User: The target is a polymer-forming cytoskeletal protein from an Actinomycetes bacterium, possibly just one domain of it.

Target sequence: MLLKKTPEIKGSKTITVIAEGVTVEGKINSPGITRIDGIVKGEIISDIELVIGKEGKVNATVQTKNVIVAGSFNGEMNATGEVEISSTGKFIGILTQKDALLTIVKGGLFKGESIISQSGTTPGTSSSMQTPKEKK

Starting minibinder, 68 residues: GPPLPYTEIDARIRFKGLDGREYDRRVRAYIAIDADGEPVVRVEGLPPDEAREFEAALAALRREALRR

Structure prediction before any mutation:
């Protein structure tokens, strides 16, 4: 049985760091916290938190709880908790959240769409939002 | 399937090791922190000797990065 640091109590010390100079093209699936200081393309699942450091560059589809964007993000993000775009952060794309918990610090860039799911977790289904019009 | 107890990276991973050597491999890596706080990296998709080199180089690089 492998628990996230069973002998370790430091609140999910499952921390994954993609260091500066590292490039990952594919899928990252972390049950804990992920910090990106390098380059990631593809898909990221980080159950607790995703931090894109100032040097980080991410082009991906992301599912996470909390997010801090201090570097560059391009893509689609589903965040069920708080999202902060720091003064150096750049978010381009689509952000889907459960509640309106987005903070953009002065200097941060958000370009795209911010979507609030109705009342539940939004696992990527749009049936709860129903926009059947304008398809022509 | 269900979430893994540690981080899984299924990707092409490229980096320059602390020894100056460059690595560029398509792998499935499993990353965790052991009871002593040391990074543990296990890699699939490479011959055993190459996997051990890749695992060691990546673990050393991540250990340096975790200091930050």
């Amino acid at each position: 049985m492998l628990l996230k640091k069973t002998p370790e109590i430091k609140g999910s010390k499952t921390i994954t760091v993609i260091a500066e100079g590292v490039t990952v093209e594919g899928k990252i699936n972390s049950p804990g916290i992920t910090r990106i200081d390098g380059i990631v393309k593809g898909e990221i699942i980080s159950d607790i938190e995703l931090v894109i450091g100032k040097e980080g560059k991410v082009n991906a589809t992301v599912q996470t709880k909390n997010v801090i964007v201090a570097g560059s993000f391009n893509g689609e993000m589903n965040a069920t908790g708080e999202v902060e775009i720091s003064s150096t952060g750049k978010f381009i794309g689509i952000l889907t959240q459960k509640d309106a918990l987005l903070t953009i610090v002065k200097g941060g860039l958000f370009k795209g769409e911010s979507i609030i799911s109705q009342s539940g977790t939004t696992p990527g289904t749009s049936s709860s939002m129903q926009t059947p019009k304008e398809k022509k | 399937g269900p979430p893994l107890p540690y981080t899984e990276i299924d990707a092409r991973i490229r980096f320059k090791g602390l020894d100056g050597r460059e690595y560029d491999r398509r792998v499935r890596a499993y990353i965790a922190i052991d009871a002593d706080g040391e990074p543990v990296v296990r890699v699939e998709g490479l011959p055993p000797d190459e996997a051990r080199e890749f695992e060691a180089a990546l673990a050393a690089l991540r250990r340096e990065a975790l200091r930050r």

Where is the binding site?

Advisor: It centers on the target's strands between Ile15 and Ser30, plus neighboring loops. The binder's first strand pairs backbone to backbone with target Thr23, Glu25, Lys27 and Asn29, while its helix rests against target Val17 and Ala19. All structures and binding outcomes here are predicted, not measured.

User: What is the expected effect of the binder replacements Asp10 to Pro, Lys16 to Arg and Ile33 to Val?

Advisor: Binding is expected to diminish sharply, with no reliable pose. Asp10 shares a backbone hydrogen bond with target Lys27, while Lys16 and Ile33 only graze the target. Proline lacks a backbone NH and plausibly disrupts strand pairing, though it isn't tested alone.

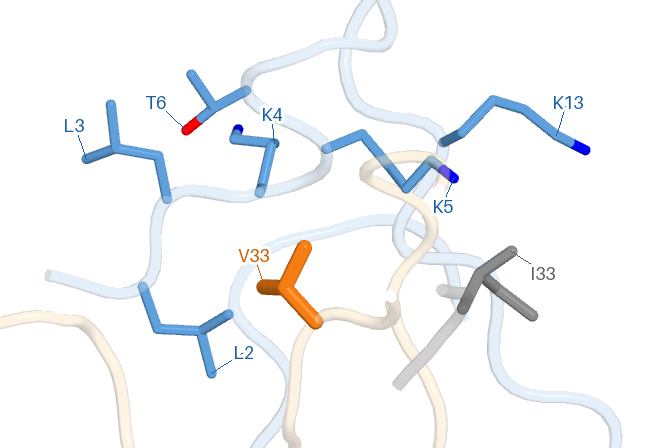
Ile33 to Val, overlaid on the parent's pose near target Thr6 and Lys13, with the old side chain gray, the new orange and target residues blue. These views use one predicted model apiece and draw its polar contacts as dashes; some don't hold up in repeat predictions, and the text doesn't count them.

User: Is Pro5 to Gly good or bad news?

Advisor: Neutral news, as predicted. This loop proline brushes target Thr14 and Pro31. Glycine makes a backbone hydrogen bond to Thr14, without evident benefit.

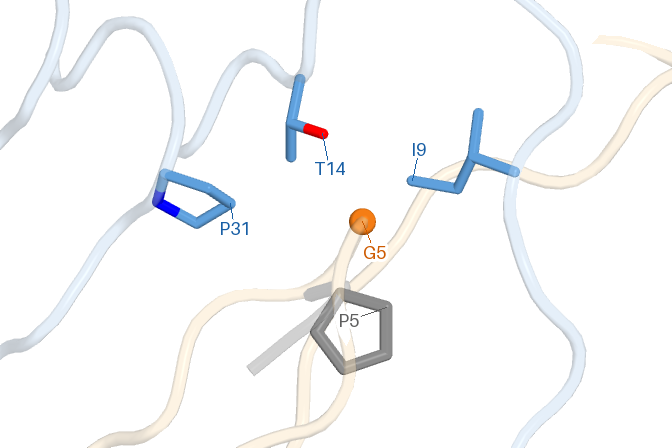
Pro5 to Gly, overlaid on the new pose, with target Ile9, Thr14 and Pro31.

User: Is Ile9 to Thr likely to help or harm?

Advisor: Likely very harmful. Binder Ile9, in the pairing strand, nestles against target Ile28, and the mutant has no dependable pose. Smaller, polar threonine probably cannot sustain that hydrophobic contact.

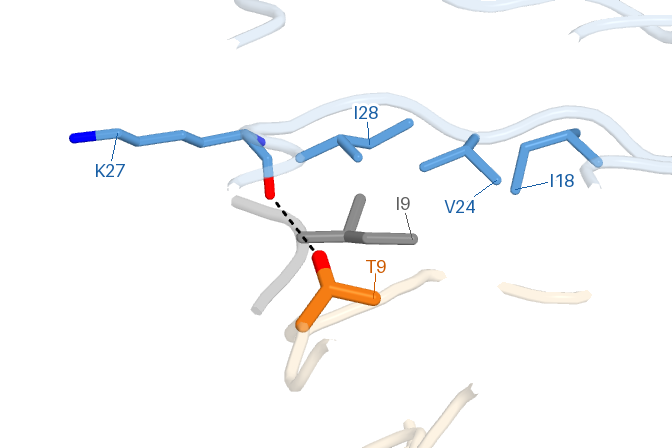
Ile9 to Thr, with target Ile18, Val24 and Ile28.

User: How does a mutant with Arg14 to Tyr, Leu66 to Met and Arg68 to Trp compare with the parent sequence?

Advisor: Its predicted binding is about the same. Tyr14 gives up the salt bridge to target Glu25 but keeps backbone and side-chain contact with target Thr23. Met66 loosens the helix's contact with target Val17, and Trp68 removes a positive charge near target Arg35. Losses and gains may cancel.

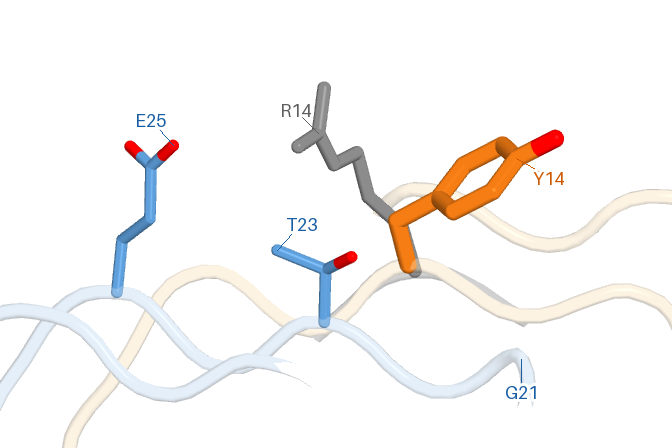
Arg14 to Tyr, with target Thr23 and Glu25.

User: What follows from Ala11 to Arg, Gly37 to Glu and Arg68 to Tyr?

Advisor: Probably much weaker engagement, with no trustworthy pose. Ala11 lies against target Glu25 and Gly26, where arginine may not fit. Gly37, in the third strand, has no stable target contact but could matter for folding, and Arg68 sits near target Arg35. The cause isn't isolated.

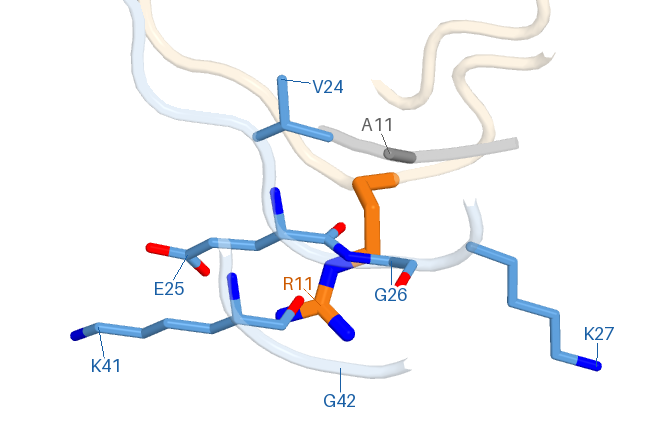
Ala11 to Arg, overlaid on the parent's pose, with target Glu25, Gly26 and Lys27.

User: Is Ala11 to Met with Arg14 to Gly and Arg62 to Gln worth pursuing?

Advisor: No, it is predicted to bind far worse, without a credible pose. Methionine may crowd target Gly26, while glycine removes the side chain that meets target Thr23 and Glu25. Helix residue Arg62 only skims target Ile15 to Val17, making it a less obvious suspect.

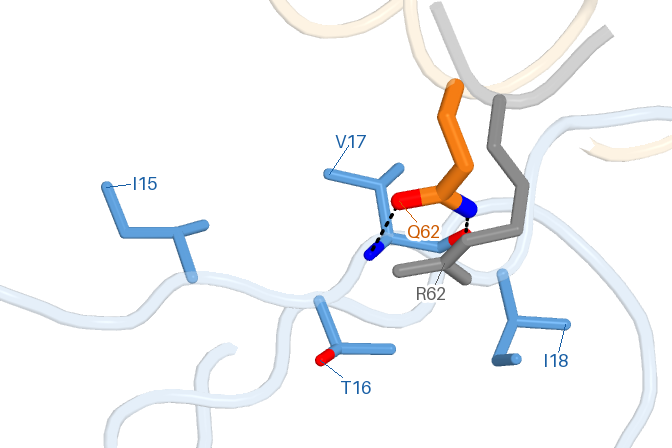
Arg62 to Gln, with target Ile15, Thr16 and Val17.

User: What should Leu4 to Pro do?

Advisor: It is expected to enhance binding, and this mutant becomes the parent sequence. Both residues merely brush target Pro31, so contacts don't explain the gain.

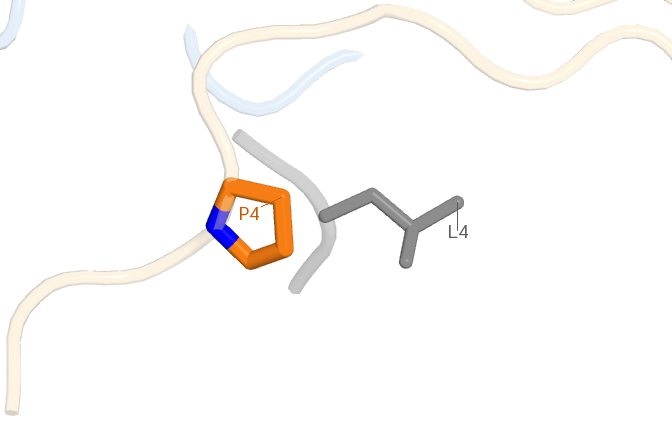
Leu4 to Pro, overlaid on the new pose, with no target residue close enough to draw.

User: What's the news on Asp10 to Ser, Ala35 to Met and Arg52 to Leu?

Advisor: Bad news: predicted binding suffers badly. Ser10 keeps the backbone bond to target Lys27, and binder positions 35 and 52 make no stable contact before or after. Binder Ile13 gains target Val24, while binder Leu66 loses target Val17. These changes don't clearly explain so large a drop.

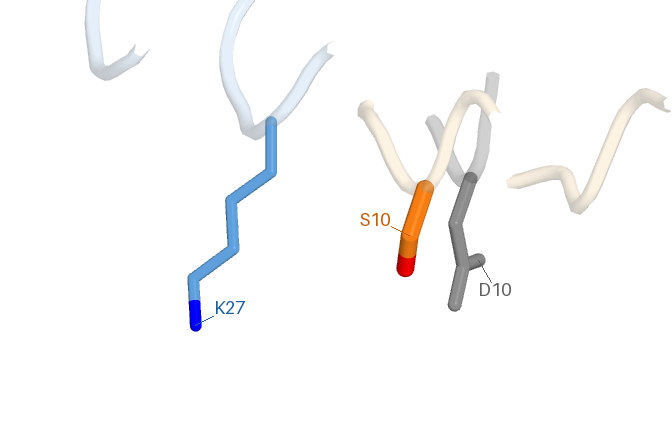
Asp10 to Ser, with target Lys27.

User: Are Pro5 to Gly, Glu8 to Gln and Arg62 to Thr likely to help or harm?

Advisor: Likely beneficial together, and all three enter the parent sequence. Gly5 lightly touches target Ile9 and Pro31 as well as Thr14. Gln8 sheds a charge while preserving the backbone bond to target Asn29, and Thr62 grazes only target Val17. No contact clearly accounts for the improvement.

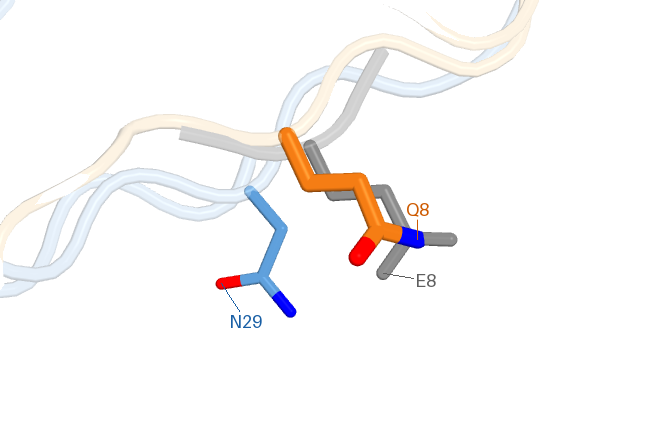
Glu8 to Gln, with target Asn29.

User: How does Phe15 to Leu with Val40 to Pro compare?

Advisor: It is modelled to bind more weakly, in a shifted pose. Leu15 still meets target Val22, but Pro40 loses valine's contact with target Pro7, while binder Ile33 picks up target Thr14. Proline may distort the third strand, though the smaller leucine could also contribute.

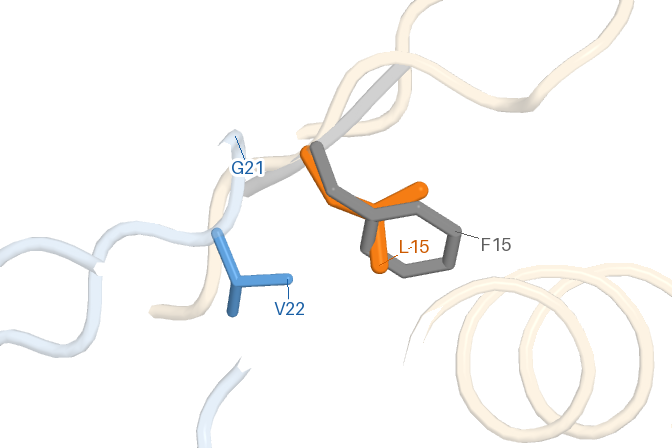
Phe15 to Leu, with target Gly21 and Val22.

User: What is the consequence of Gln8 to Asn and Arg12 to Lys?

Advisor: Probably no change in engagement. Both conservative replacements keep their backbone bonds, to target Asn29 and Glu25 respectively. Binder Asp34 also gains contact with target Pro7.

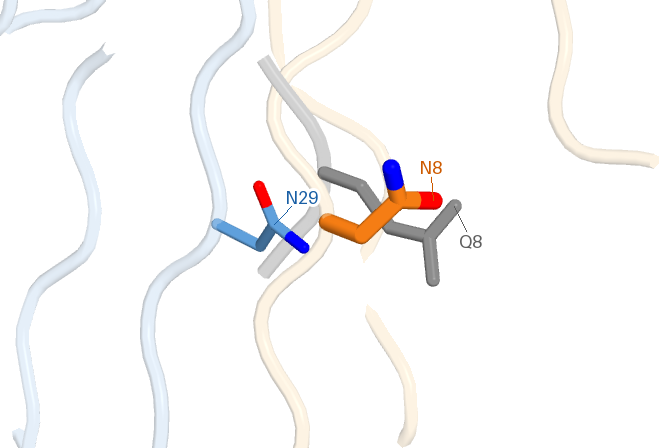
Gln8 to Asn, with target Asn29.

User: Is Arg12 to Asn worth pursuing?

Advisor: Not for binding, which is predicted to stay about level. The backbone bond to target Glu25 survives, suggesting that this position needs no positive charge.

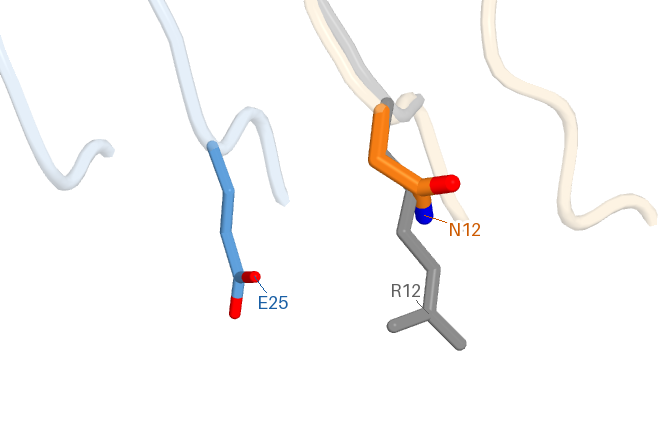
Arg12 to Asn, with target Glu25.

User: What is expected from Tyr6 to Phe, Ile9 to Leu and Arg14 to Met?

Advisor: Essentially no effect on predicted binding. Tyr6 lies against target Thr6, Pro7 and Ile9 and hydrogen-bonds to Pro7's backbone, whereas Phe6 just skims target Asn29 and Pro31. Leu9 maintains the hydrophobic contact with target Ile28. Met14 rests on target Thr23 and Glu25, so the salt bridge again looks dispensable.

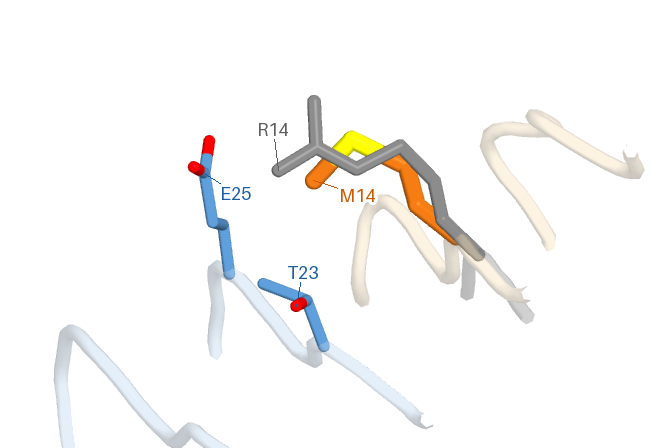
Arg14 to Met, with target Thr23 and Glu25.

User: And is Tyr6 to Phe alone good or bad news?

Advisor: Neutral news in the prediction. Without the hydroxyl, the hydrogen bond to target Pro7 goes, and the ring keeps only target Thr6. That bond apparently adds little.

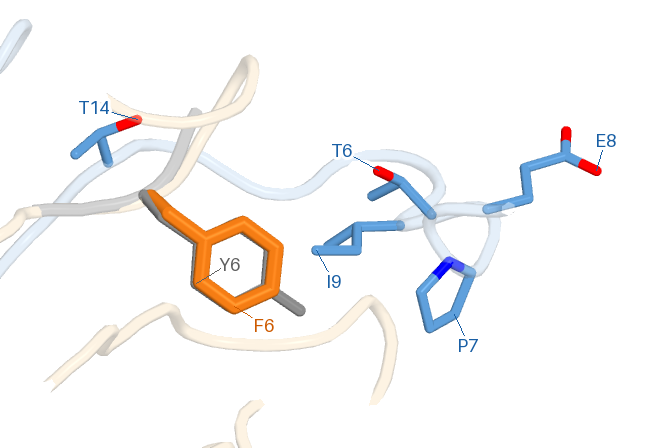
Tyr6 to Phe, with target Thr6, Pro7 and Ile9.

User: Is Leu58 to Val likely to help or harm?

Advisor: Likely neutral. The shorter helix side chain loses a marginal contact with target Val22, while binder Leu61 settles against target Ala19, perhaps compensating.

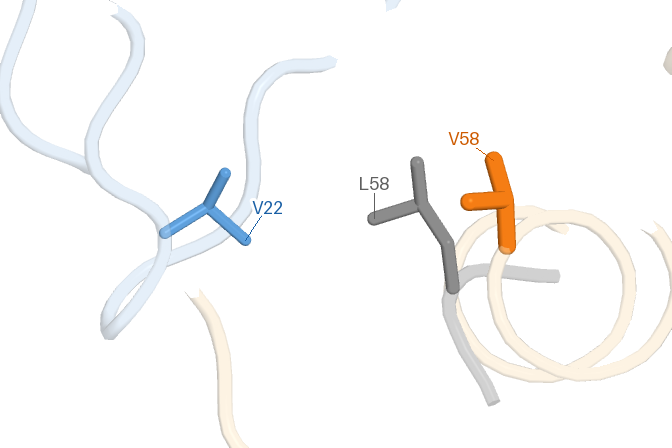
Leu58 to Val, with target Val22.

User: How does Ala11 to Asp with Arg14 to Gly compare?

Advisor: Its predicted binding is far weaker than the parent's. Asp11 trades alanine's snug fit against target Glu25 and Gly26 for a backbone bond to Glu25, bringing like charges together. Gly14 retains only its backbone bond to target Thr23, and binder Ile9 gains target Val24. Either replacement could be responsible, since glycine also tends to destabilize strands.

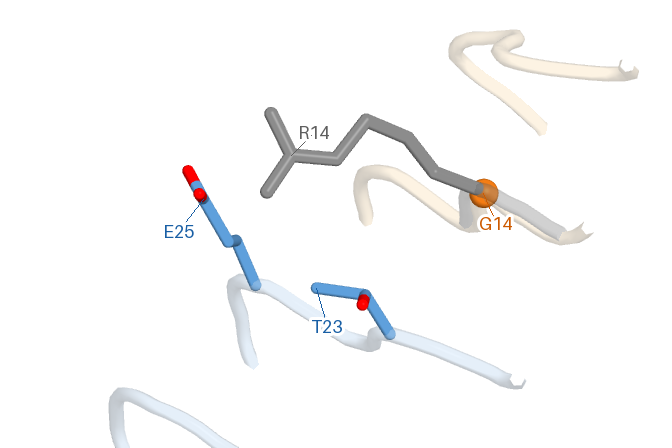
Arg14 to Gly, with target Thr23 and Glu25.

User: What follows from Ile31 to Val and Ala35 to Asp?

Advisor: Probably stronger engagement, and both join the parent sequence. Val31, in the second strand, keeps isoleucine's contact with target Thr16. Loop residue Asp35 hydrogen-bonds to target Ser12, where alanine had no stable contact. That bond is a plausible reason, though neither replacement is tested separately.

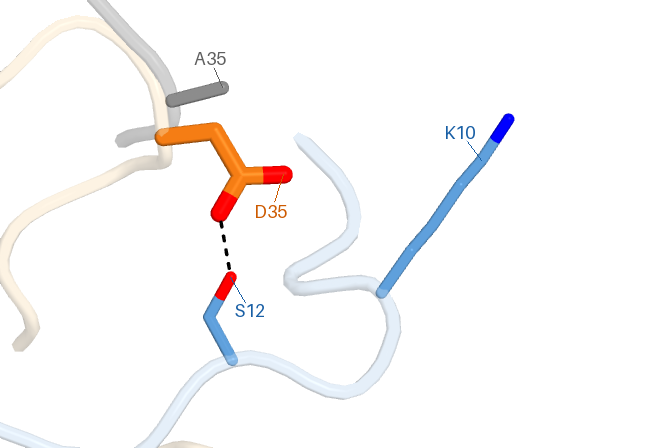
Ala35 to Asp, with target Lys10 and Ser12.

User: Is Pro4 to Leu worth pursuing?

Advisor: Not for binding, which is predicted to be about unchanged. Leucine loses proline's faint contact with target Ile9, and binder Val40 loses target Pro7. Pro4 stays, although its earlier benefit may depend on context.

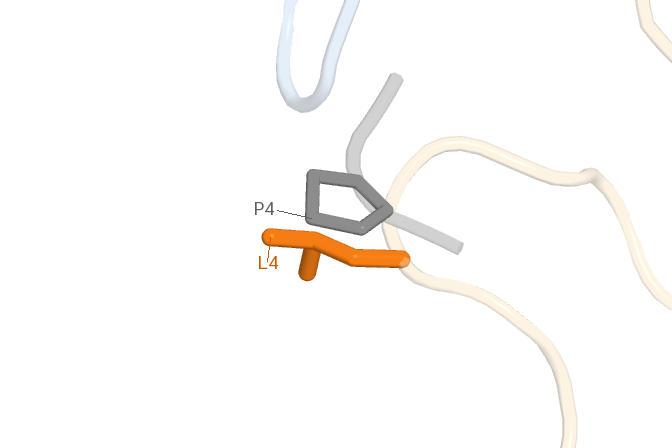
Pro4 to Leu, with no target residue close enough to draw.

User: Which design is best overall?

Advisor: The one carrying Leu4 to Pro, Pro5 to Gly, Glu8 to Gln, Ile31 to Val, Ala35 to Asp and Arg62 to Thr. It is predicted to bind far better than the start, with a confidently modelled interface.

Final sequence: GPPPGYTQIDARIRFKGLDGREYDRRVRAYVAIDDDGEPVVRVEGLPPDEAREFEAALAALTREALRR

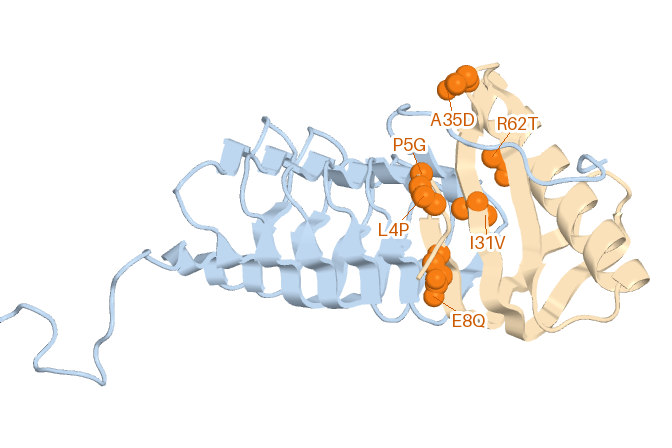
The final complex, with the target pale blue, the binder pale orange and side chains that differ from the start as orange spheres.

User: What does this target want from a binder?

Advisor: The predictions favor an unbroken strand whose positions 8, 10, 12 and 14 pair with target Asn29, Lys27, Glu25 and Thr23. Position 9 needs a hydrophobe, Ile or Leu, against target Ile28. Positions 8 and 12 accept several polar residues, and 14 accepts Arg, Tyr or Met. Small Ala11 against target Gly26 and Phe15 against target Val22 are best retained.

Around that strand, the favored design places binder Thr7 against target Thr16 and Ser30, pairs binder Ile33 with target Ile15, and offers Asp35 to target Ser12. Its helix covers target Val22 and Ala19 with Leu61 and Ala65, and Arg68 forms a salt bridge with target Glu20.

The clearest thing to avoid is polar threonine at position 9. Strand prolines, larger or charged residues at 11, and glycine at 14 also look unfavorable, though each appears only alongside other replacements.